Scientist: The target is the HK97 gp10 family phage protein from Bordetella, possibly one domain of it. Target sequence: MATRRAGTLGIQATLKQIRSFEQSMNAEIADVVSETADAVLDSAQRSMRNTSNGQIKGGRPVSQPGEAPNVDSGELVNSLGVDYRGTVADVYTNDFKAAWLEFGIQQMPARPFLGPALQRNRFEFFKKLRGIVEIARKRSGQ
The binder is a nanobody, numbered straight along the chain. Starting sequence: QVQLQESGGGLVQAGGSLRLSCAASGSTDSIAAMGWYRQAPGKQREFVAISAFGMSDYAGSVKGRFTISRDNAKNTVYLQMNSLEPEDTAVYYCNVFAELRDYWGQGTQVTVSA

The predicted pose of the binder on its target:
């Protein structure tokens, strides 16, 4: 009886399922990563555009320490971008004052804007990732 | 508030040198950083060099050719530009970060002929 030649055929079917599972997860992970990076960027920019009524310095109100910096010329807020690299994305800026504002330096207290934006978006990110793993298990384990 | 006075631009042949200066006045006790940016026609303004917190940094395209220096007693930043290339042709802007805001100079034209 040739009803079960499980060796070679079973191995081939299993390998195909593993490749399909991996490809499906990577595409869905990339989508969630890019959506989350966009949300983090948007969240950071909105926090800077919501002008705080702090002390006047240099003819403009500045935010309080611990709050995101207020928009001035737009140089910092417009320098923010996202670099999408498949299952990784970087929310970045090349403006030097970003690090000084985010972490503080010497007599200048921190006014973080990227860290809090990431924090606000991490629950939804992990919720979406957990959903991807659950769906992929259903497909592969049947 | 901070006022900026730039000088030193001009026309120079490729391989030549120029030195830019930018003097800051006014509320200079709050100056955190002084630096240089440039803008070529039809391009976005790009970083050139910065002096902040005892450190200096440069754009990759100018490393080894340009040197930033700072005279804190005069609140003046300098950009020594050596081995100039036609691609360095741009309006150069002094930038000062003080009082949690950016201050910009009027710009000075640097033109490098082939």
């Amino acid at each position: 009886m040739a009803t079960r030649r499980a060796g070679t055929l079973g191995i081939q079917a299993t390998l195909k399922q593993i490749r399909s599972f991996e490809q499906s997860m990577n595409a869905e992970i990339a989508d969630v990563v890019s959506e989350t990076a966009d949300a983090v960027l948007d969240s950071a920019q909105r926090s800077m555009r919501n002008t705080s009524n702090g002390q006047i310095k240099g003819g403009r109100p500045v935010s309080q320490p611990g709050e995101a910096p207020n928009v001035d010329s737009g140089e910092l807020v417009n320098s923010l971008g996202v670099d999408y690299r498949g299952t990784v994305a970087d929310v970045y800026t090349n403006d030097f004052k970003a690090a000084w504002l985010e972490f503080g330096i010497q007599q200048m207290p921190a006014r973080p804007f990227l860290g809090p934006a990431l924090q606000r978006n991490r629950f939804e990110f992990f919720k979406k990732l957990r959903g991807i793993v659950e769906i992929a298990r259903k497909r592969s384990g049947q | 508030q901070v006022q900026l006075q730039e000088s030193g631009g001009g026309l120079v042949q490729a391989g030549g040198s120029l030195r830019l200066s930018c003097a800051a006045s006014g509320s200079t006790d709050s100056i955190a950083a002084m630096g240089w940016y440039r803008q070529a026609p039809g391009k976005q303004r790009e970083f050139v060099a910065i002096s902040a917190f005892g450190m200096s940094d440069y754009a990759g395209s100018v490393k080894g050719r340009f040197t930033i220096s700072r005279d804190n007693a005069k609140n003046t930043v300098y950009l020594q530009m050596n081995s100039l290339e036609p691609e360095d042709t741009a309006v150069y802007y002094c930038n000062v970060f003080a009082e949690l805001r950016d201050y910009w100079g009027q710009g000075t034209q640097v033109t490098v002929s082939a």
Every structure here, and every verdict on whether binding improves or worsens, comes from computation and has not been checked by measurement. The first mutant is F53→Y, in CDR2. What does F53 do before the change?

Colleague: The binder's F53 lies against the target's W100, I105 and Q106. With tyrosine there, predicted binding is weaker, so the starting design stays the current lead. The prediction no longer settles on a clear placement for Y53. A likely reason is that tyrosine brings a polar hydroxyl to a spot where a purely greasy ring had been resting on W100 and I105.

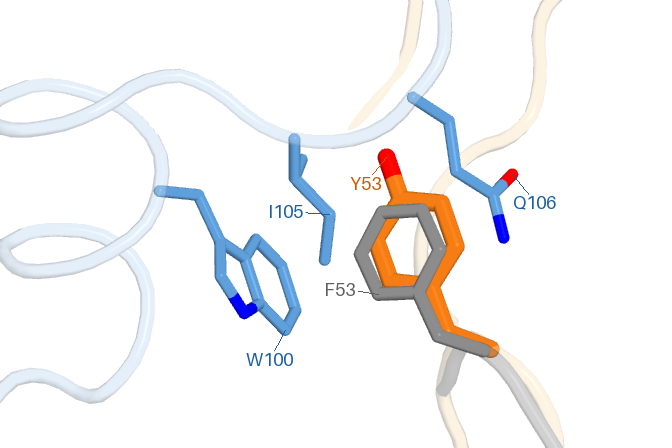
F53→Y in close-up, with the old side chain in gray, the new one in orange and the target's W100, I105 and Q106 in blue. These views use one predicted model apiece and draw its polar contacts as dashes; only those that persist from model to model count as bonds in the text.

Scientist: Next is R101→L, in CDR3. That arginine looks busy: its side chain hydrogen-bonds to the backbone of the target's G58 and forms a salt bridge with D72. What happens when it becomes leucine?

Colleague: It also lies against the target's R60, which carries the same positive charge. Predicted binding is stronger with the leucine, and R101→L becomes the current lead. L101 rests on K57, R60, V62 and D72. Around it, the binder's E99 gains a salt bridge with K57, while D102 gains a backbone hydrogen bond to R60 and contact with S73 but loses its salt bridge with K97. The gain probably owes something to removing the clash of like charges with R60, enough to outweigh the lost polar bonds.

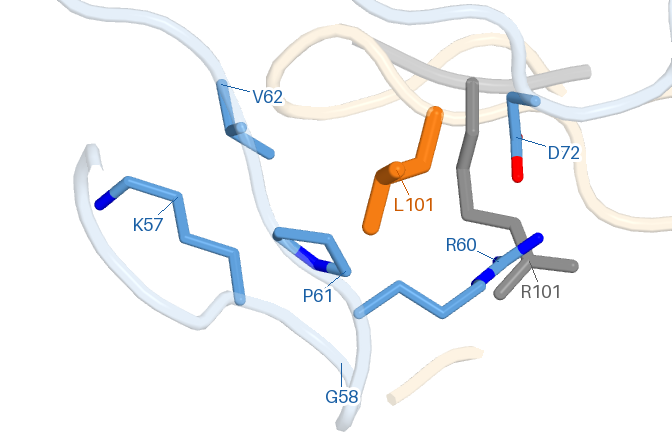
R101→L in close-up, with the target's K57, G58, R60, P61, V62 and D72.

Scientist: The neighbouring residue comes next, with D102→T. What is D102 doing in the current lead?

Colleague: Its backbone hydrogen-bonds to the target's R60 and D72, and its side chain hydrogen-bonds to S73. It also sits close to D72, which has the same negative charge. Predicted binding is far weaker with threonine, so the mutant is dropped. The model finds no dependable position for T102. The contacts don't really explain so large a drop, since the substitution also removes a like charge from beside D72.

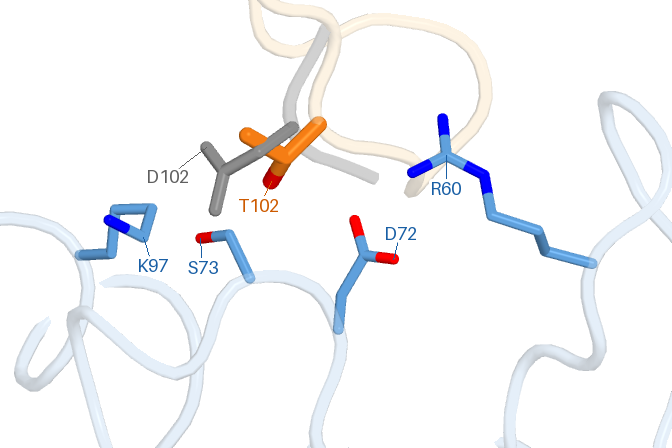
D102→T in close-up, the mutant laid onto the earlier design's pose, with the target's R60, D72, S73 and K97.

Scientist: Back to CDR2, with I50→F. Isoleucine 50 rests on the target's F96. Does a ring do anything different?

Colleague: Yes: predicted binding is stronger, and F50 is carried forward in the new current lead. The phenylalanine keeps F96 and reaches W100 as well. The likely reason is that a broad aromatic side chain covers more of this aromatic patch than isoleucine can.

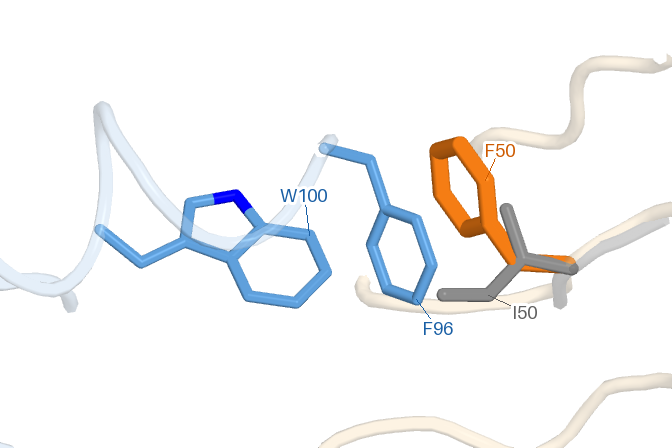
I50→F in close-up, with the target's F96 and W100.

Scientist: Now three substitutions at once: A32→D/F53→M/E99→D. A32, in CDR1, has no steady contact with the target. F53 still covers W100, I105 and Q106, and E99 holds K57 through packing and a salt bridge.

Colleague: For this mutant, predicted binding is weaker, and the current lead is unchanged. D32 only grazes the target's W100. M53 keeps W100 and I105 but loses Q106, while D99 keeps both of its interactions with K57. Elsewhere, A33 picks up F96 and F50 loses W100. Thinner cover over W100 may be part of the cause, but this mutant alone can't say which substitution is to blame.

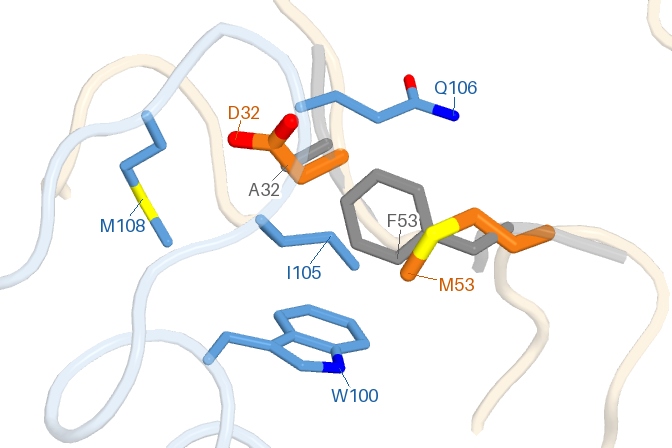
F53→M and A32→D in close-up, with the target's W100, I105, Q106 and M108.

Scientist: Then take F53→M by itself, on the current lead.

Colleague: The phenylalanine being replaced touches W100, I105 and Q106. Predicted binding is weaker again, and F53 stays. The methionine holds on to W100 alone, although the binder's A33 gains contact with F96. In this setting, the slimmer, non-aromatic side chain probably covers less of the target than the ring did.

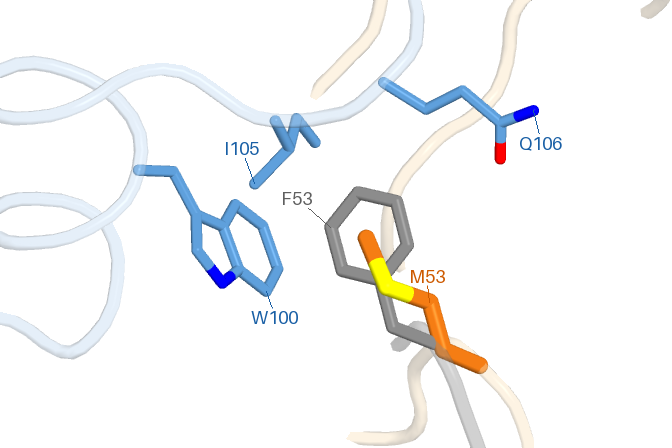
F53→M in close-up, with the target's W100, I105 and Q106.

Scientist: And E99→D alone? It keeps the negative charge in CDR3 but shortens the side chain facing the target's K57.

Colleague: Glutamate both packs against K57 and forms a salt bridge with it. Predicted binding is about the same after the swap, so the current lead stays as it is. D99 still rests on K57, but the salt bridge is gone, perhaps because the side chain is shorter. That bridge seems to add little to the prediction.

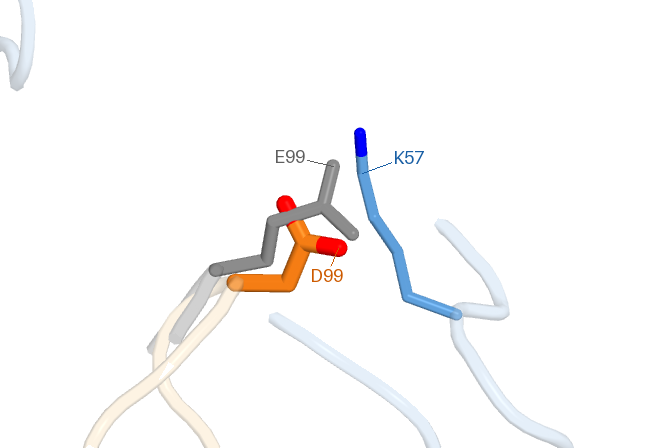
E99→D in close-up, with the target's K57.

Scientist: The next mutant is F50→I/F53→I/F97→D. It replaces both CDR2 rings, on F96, W100, I105 and Q106, and the CDR3 ring that lies against the target's K97.

Colleague: Predicted binding is far weaker, and none of the three is kept. None of the new side chains gets a trustworthy placement. Losing three aromatic side chains together is a plausible cause. The shares can't be separated, though isoleucine at 50 was already present in the starting design, so it is unlikely to account for everything.

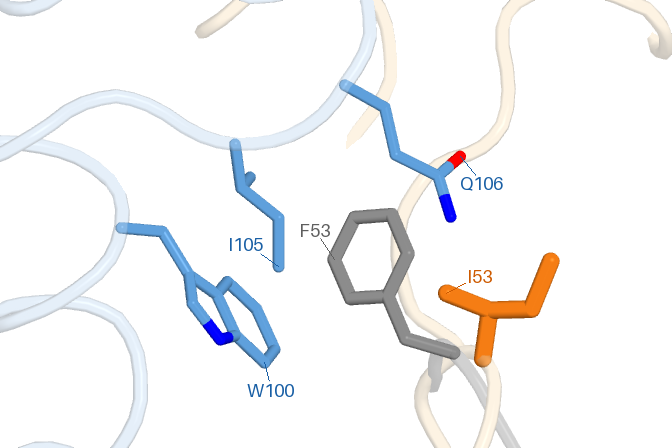
F53→I in close-up, the mutant laid onto the earlier design's pose, with the target's W100, I105 and Q106.

Scientist: What about L101→F? The leucine touches K57, R60, V62 and D72, and phenylalanine is also greasy, only larger.

Colleague: Predicted binding is far weaker, and L101 remains in the current lead. F101 touches the same four target residues, so the damage shows up next door: E99 loses its salt bridge with K57, and D102 loses its backbone hydrogen bond to R60 and its contact with S73. The ring is probably too bulky here and disturbs its neighbours.

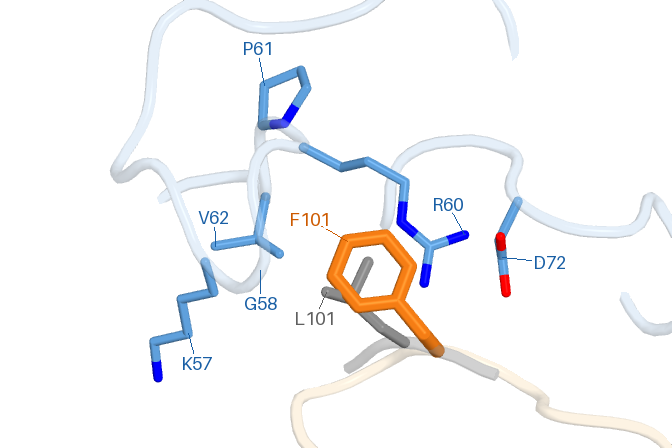
L101→F in close-up, with the target's K57, G58, R60, P61, V62 and D72.

Scientist: A32→D can also be tried alone. The alanine has no steady contact to lose.

Colleague: Predicted binding is essentially unchanged, and the current lead keeps its alanine. D32 now rests on the target's M108, but the binder's L100 gives up its own contact with M108. One contact appears to be traded for another, which would fit the flat result.

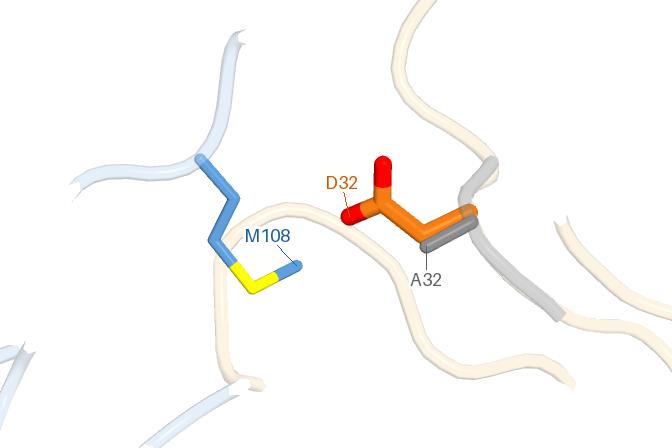
A32→D in close-up, with the target's M108.

Scientist: Another triple: A52→G/F53→M/F97→Y. In the current lead, A52 rests on W100, F53 on W100, I105 and Q106, and F97 on K97.

Colleague: Predicted binding is stronger, and all three substitutions enter the new current lead. G52 is left with only a faint contact with W100. M53 covers W100 and I105, Y97 still lies against K97, and A33 gains F96. Since F53→M alone gave weaker predicted binding, the benefit must depend on its partners. Perhaps the smaller glycine leaves more room beside the methionine, but A52→G and F97→Y were never tested separately.

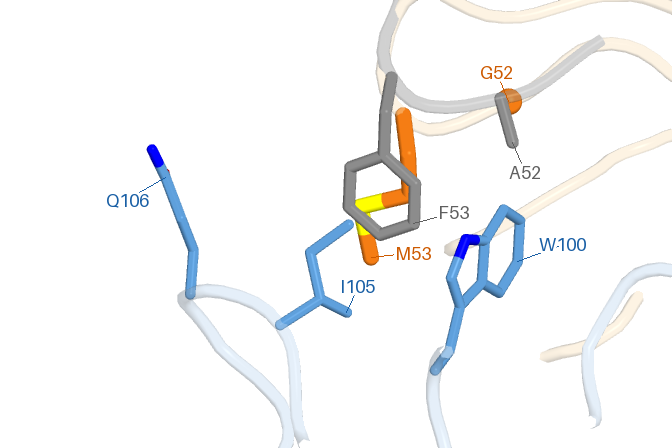
F53→M and A52→G in close-up, with the target's W100, I105 and Q106.

Scientist: If position 52 sits so near W100, what does G52→F do? The glycine hardly contacts the target at all.

Colleague: Predicted binding is far weaker, so G52 stays. F52 does land on W100 and I105, but M53 loses both of those residues and M55 loses W100. The large ring most likely crowds out side chains that were already doing this job.

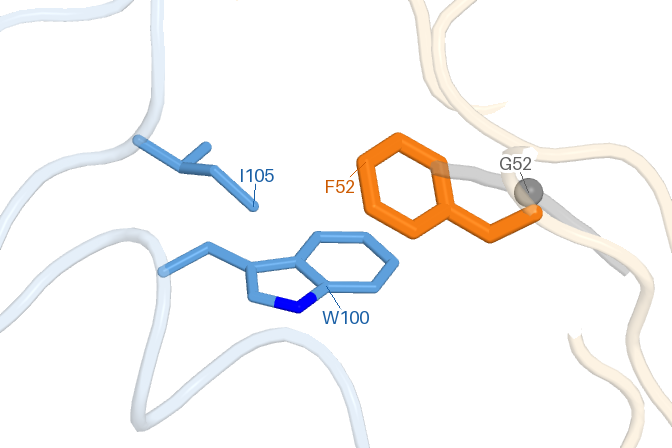
G52→F in close-up, with the target's W100 and I105.

Scientist: Next, F50→L/Y97→Q/Y103→H. F50 covers F96 and W100, Y97 lies against K97, and Y103, late in CDR3, lightly brushes G58 and R60.

Colleague: Predicted binding is far weaker, and the current lead is untouched. The model can't place any of the three new side chains reliably. Two aromatic rings, at 50 and 97, give way to side chains without one, which may matter most, but the three changes came together and can't be ranked.

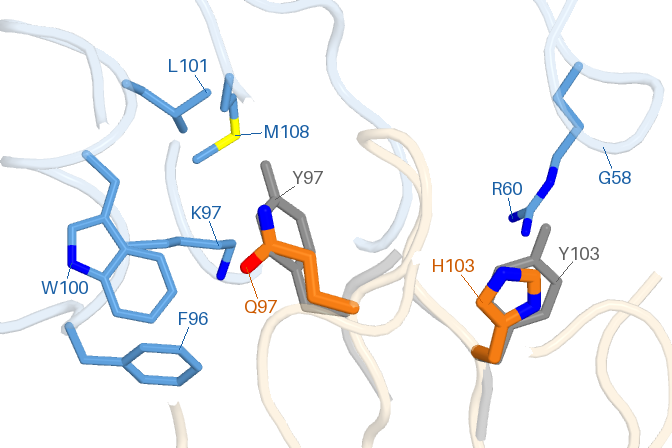
Y97→Q and Y103→H in close-up, the mutant laid onto the earlier design's pose, with the target's G58, R60, F96, K97, W100, L101 and M108.

Scientist: Y103→W, then. Does a larger ring make more of that light contact with G58 and R60?

Colleague: It rests more firmly on G58, yet predicted binding is about the same and Y103 is kept. E99 loses its salt bridge with K57 along the way. The small gain and the small loss may simply offset each other.

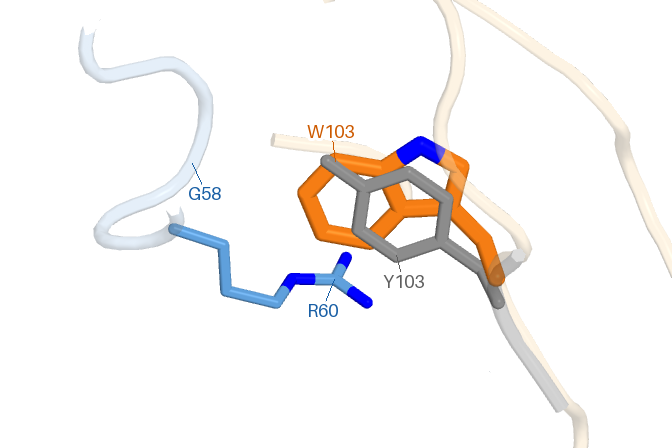
Y103→W in close-up, with the target's G58 and R60.

Scientist: Now F50→G/G52→A/L101→I. This removes the ring on F96 and W100, adds a methyl group at 52, and reshapes the leucine that touches K57, R60, V62 and D72.

Colleague: Predicted binding is far weaker, and the current lead stands. The whole binder is modelled in a different pose. G50 scarcely meets the target's F123, A52 rests on F123, and I101 has no steady contact. Losing the large side chain at 50 is a reasonable suspect, but the trio can't be untangled.

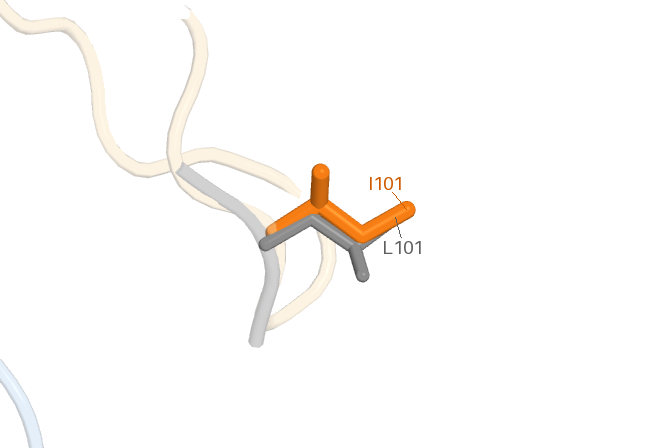
L101→I in close-up, the old binder laid onto the new pose, with no target residue close enough to be drawn.

Scientist: And F50→Y, which keeps the ring on F96 and W100 but adds a hydroxyl?

Colleague: Predicted binding is about the same, so F50 stays. Y50 touches the same two target residues. The ring seems to be what counts here, with the hydroxyl neither helping nor hurting.

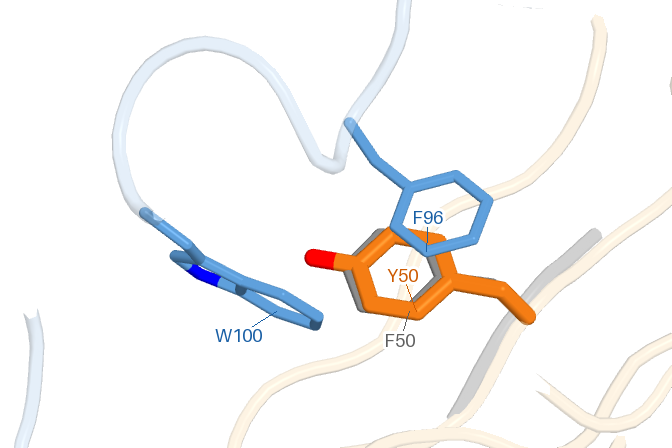
F50→Y in close-up, with the target's F96 and W100.

Scientist: Which design is the best overall?

Colleague: The current lead, which carries I50→F, A52→G, F53→M, F97→Y and R101→L. Its predicted binding is far stronger than the starting design's, and its interface is modelled with confidence. Final sequence: QVQLQESGGGLVQAGGSLRLSCAASGSTDSIAAMGWYRQAPGKQREFVAFSGMGMSDYAGSVKGRFTISRDNAKNTVYLQMNSLEPEDTAVYYCNVYAELLDYWGQGTQVTVSA

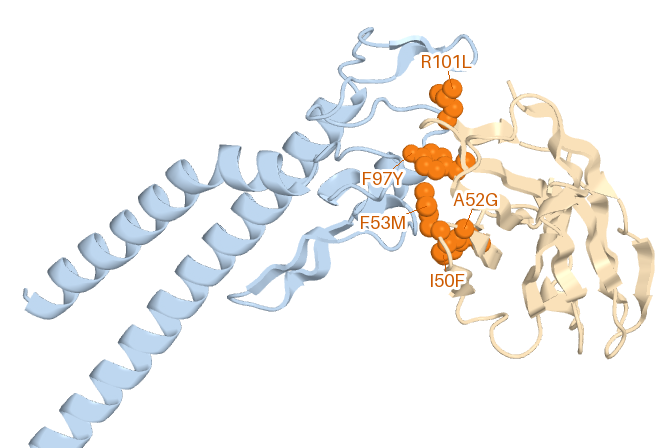
The whole final complex, with the target in pale blue, the binder in pale orange and the side chains that differ from the start as orange spheres.

Scientist: So what does this target want from a binder?

Colleague: The predictions favor a greasy CDR2 surface over the target's F96 and W100. Position 50 wants an aromatic ring: phenylalanine beats isoleucine, and tyrosine matches it. Position 52 should stay small, because phenylalanine there displaces its neighbours. Position 53 depends on context. Phenylalanine beats tyrosine and methionine when 52 is alanine, while methionine does well alongside G52 and Y97.

In CDR3, position 101 favors leucine, which sits among K57, R60, V62 and D72. Arginine is weaker there and phenylalanine much weaker, while isoleucine failed only in company. D102 is best left alone, even though its contacts don't fully show why. An aromatic at 97, against K97, looks sensible, but aspartate and glutamine were tried there only within triples. An acid at 99 suits K57, and either length will do. Positions 32 and 103 tolerate the single changes tried, with no gain. The binder's R45, which pairs with the target's E75, and L100, on V62, M108 and R111, also belong to the modelled interface, but neither was varied.

What to avoid is bulk at 52 or 101, and trading away several aromatic contacts at once.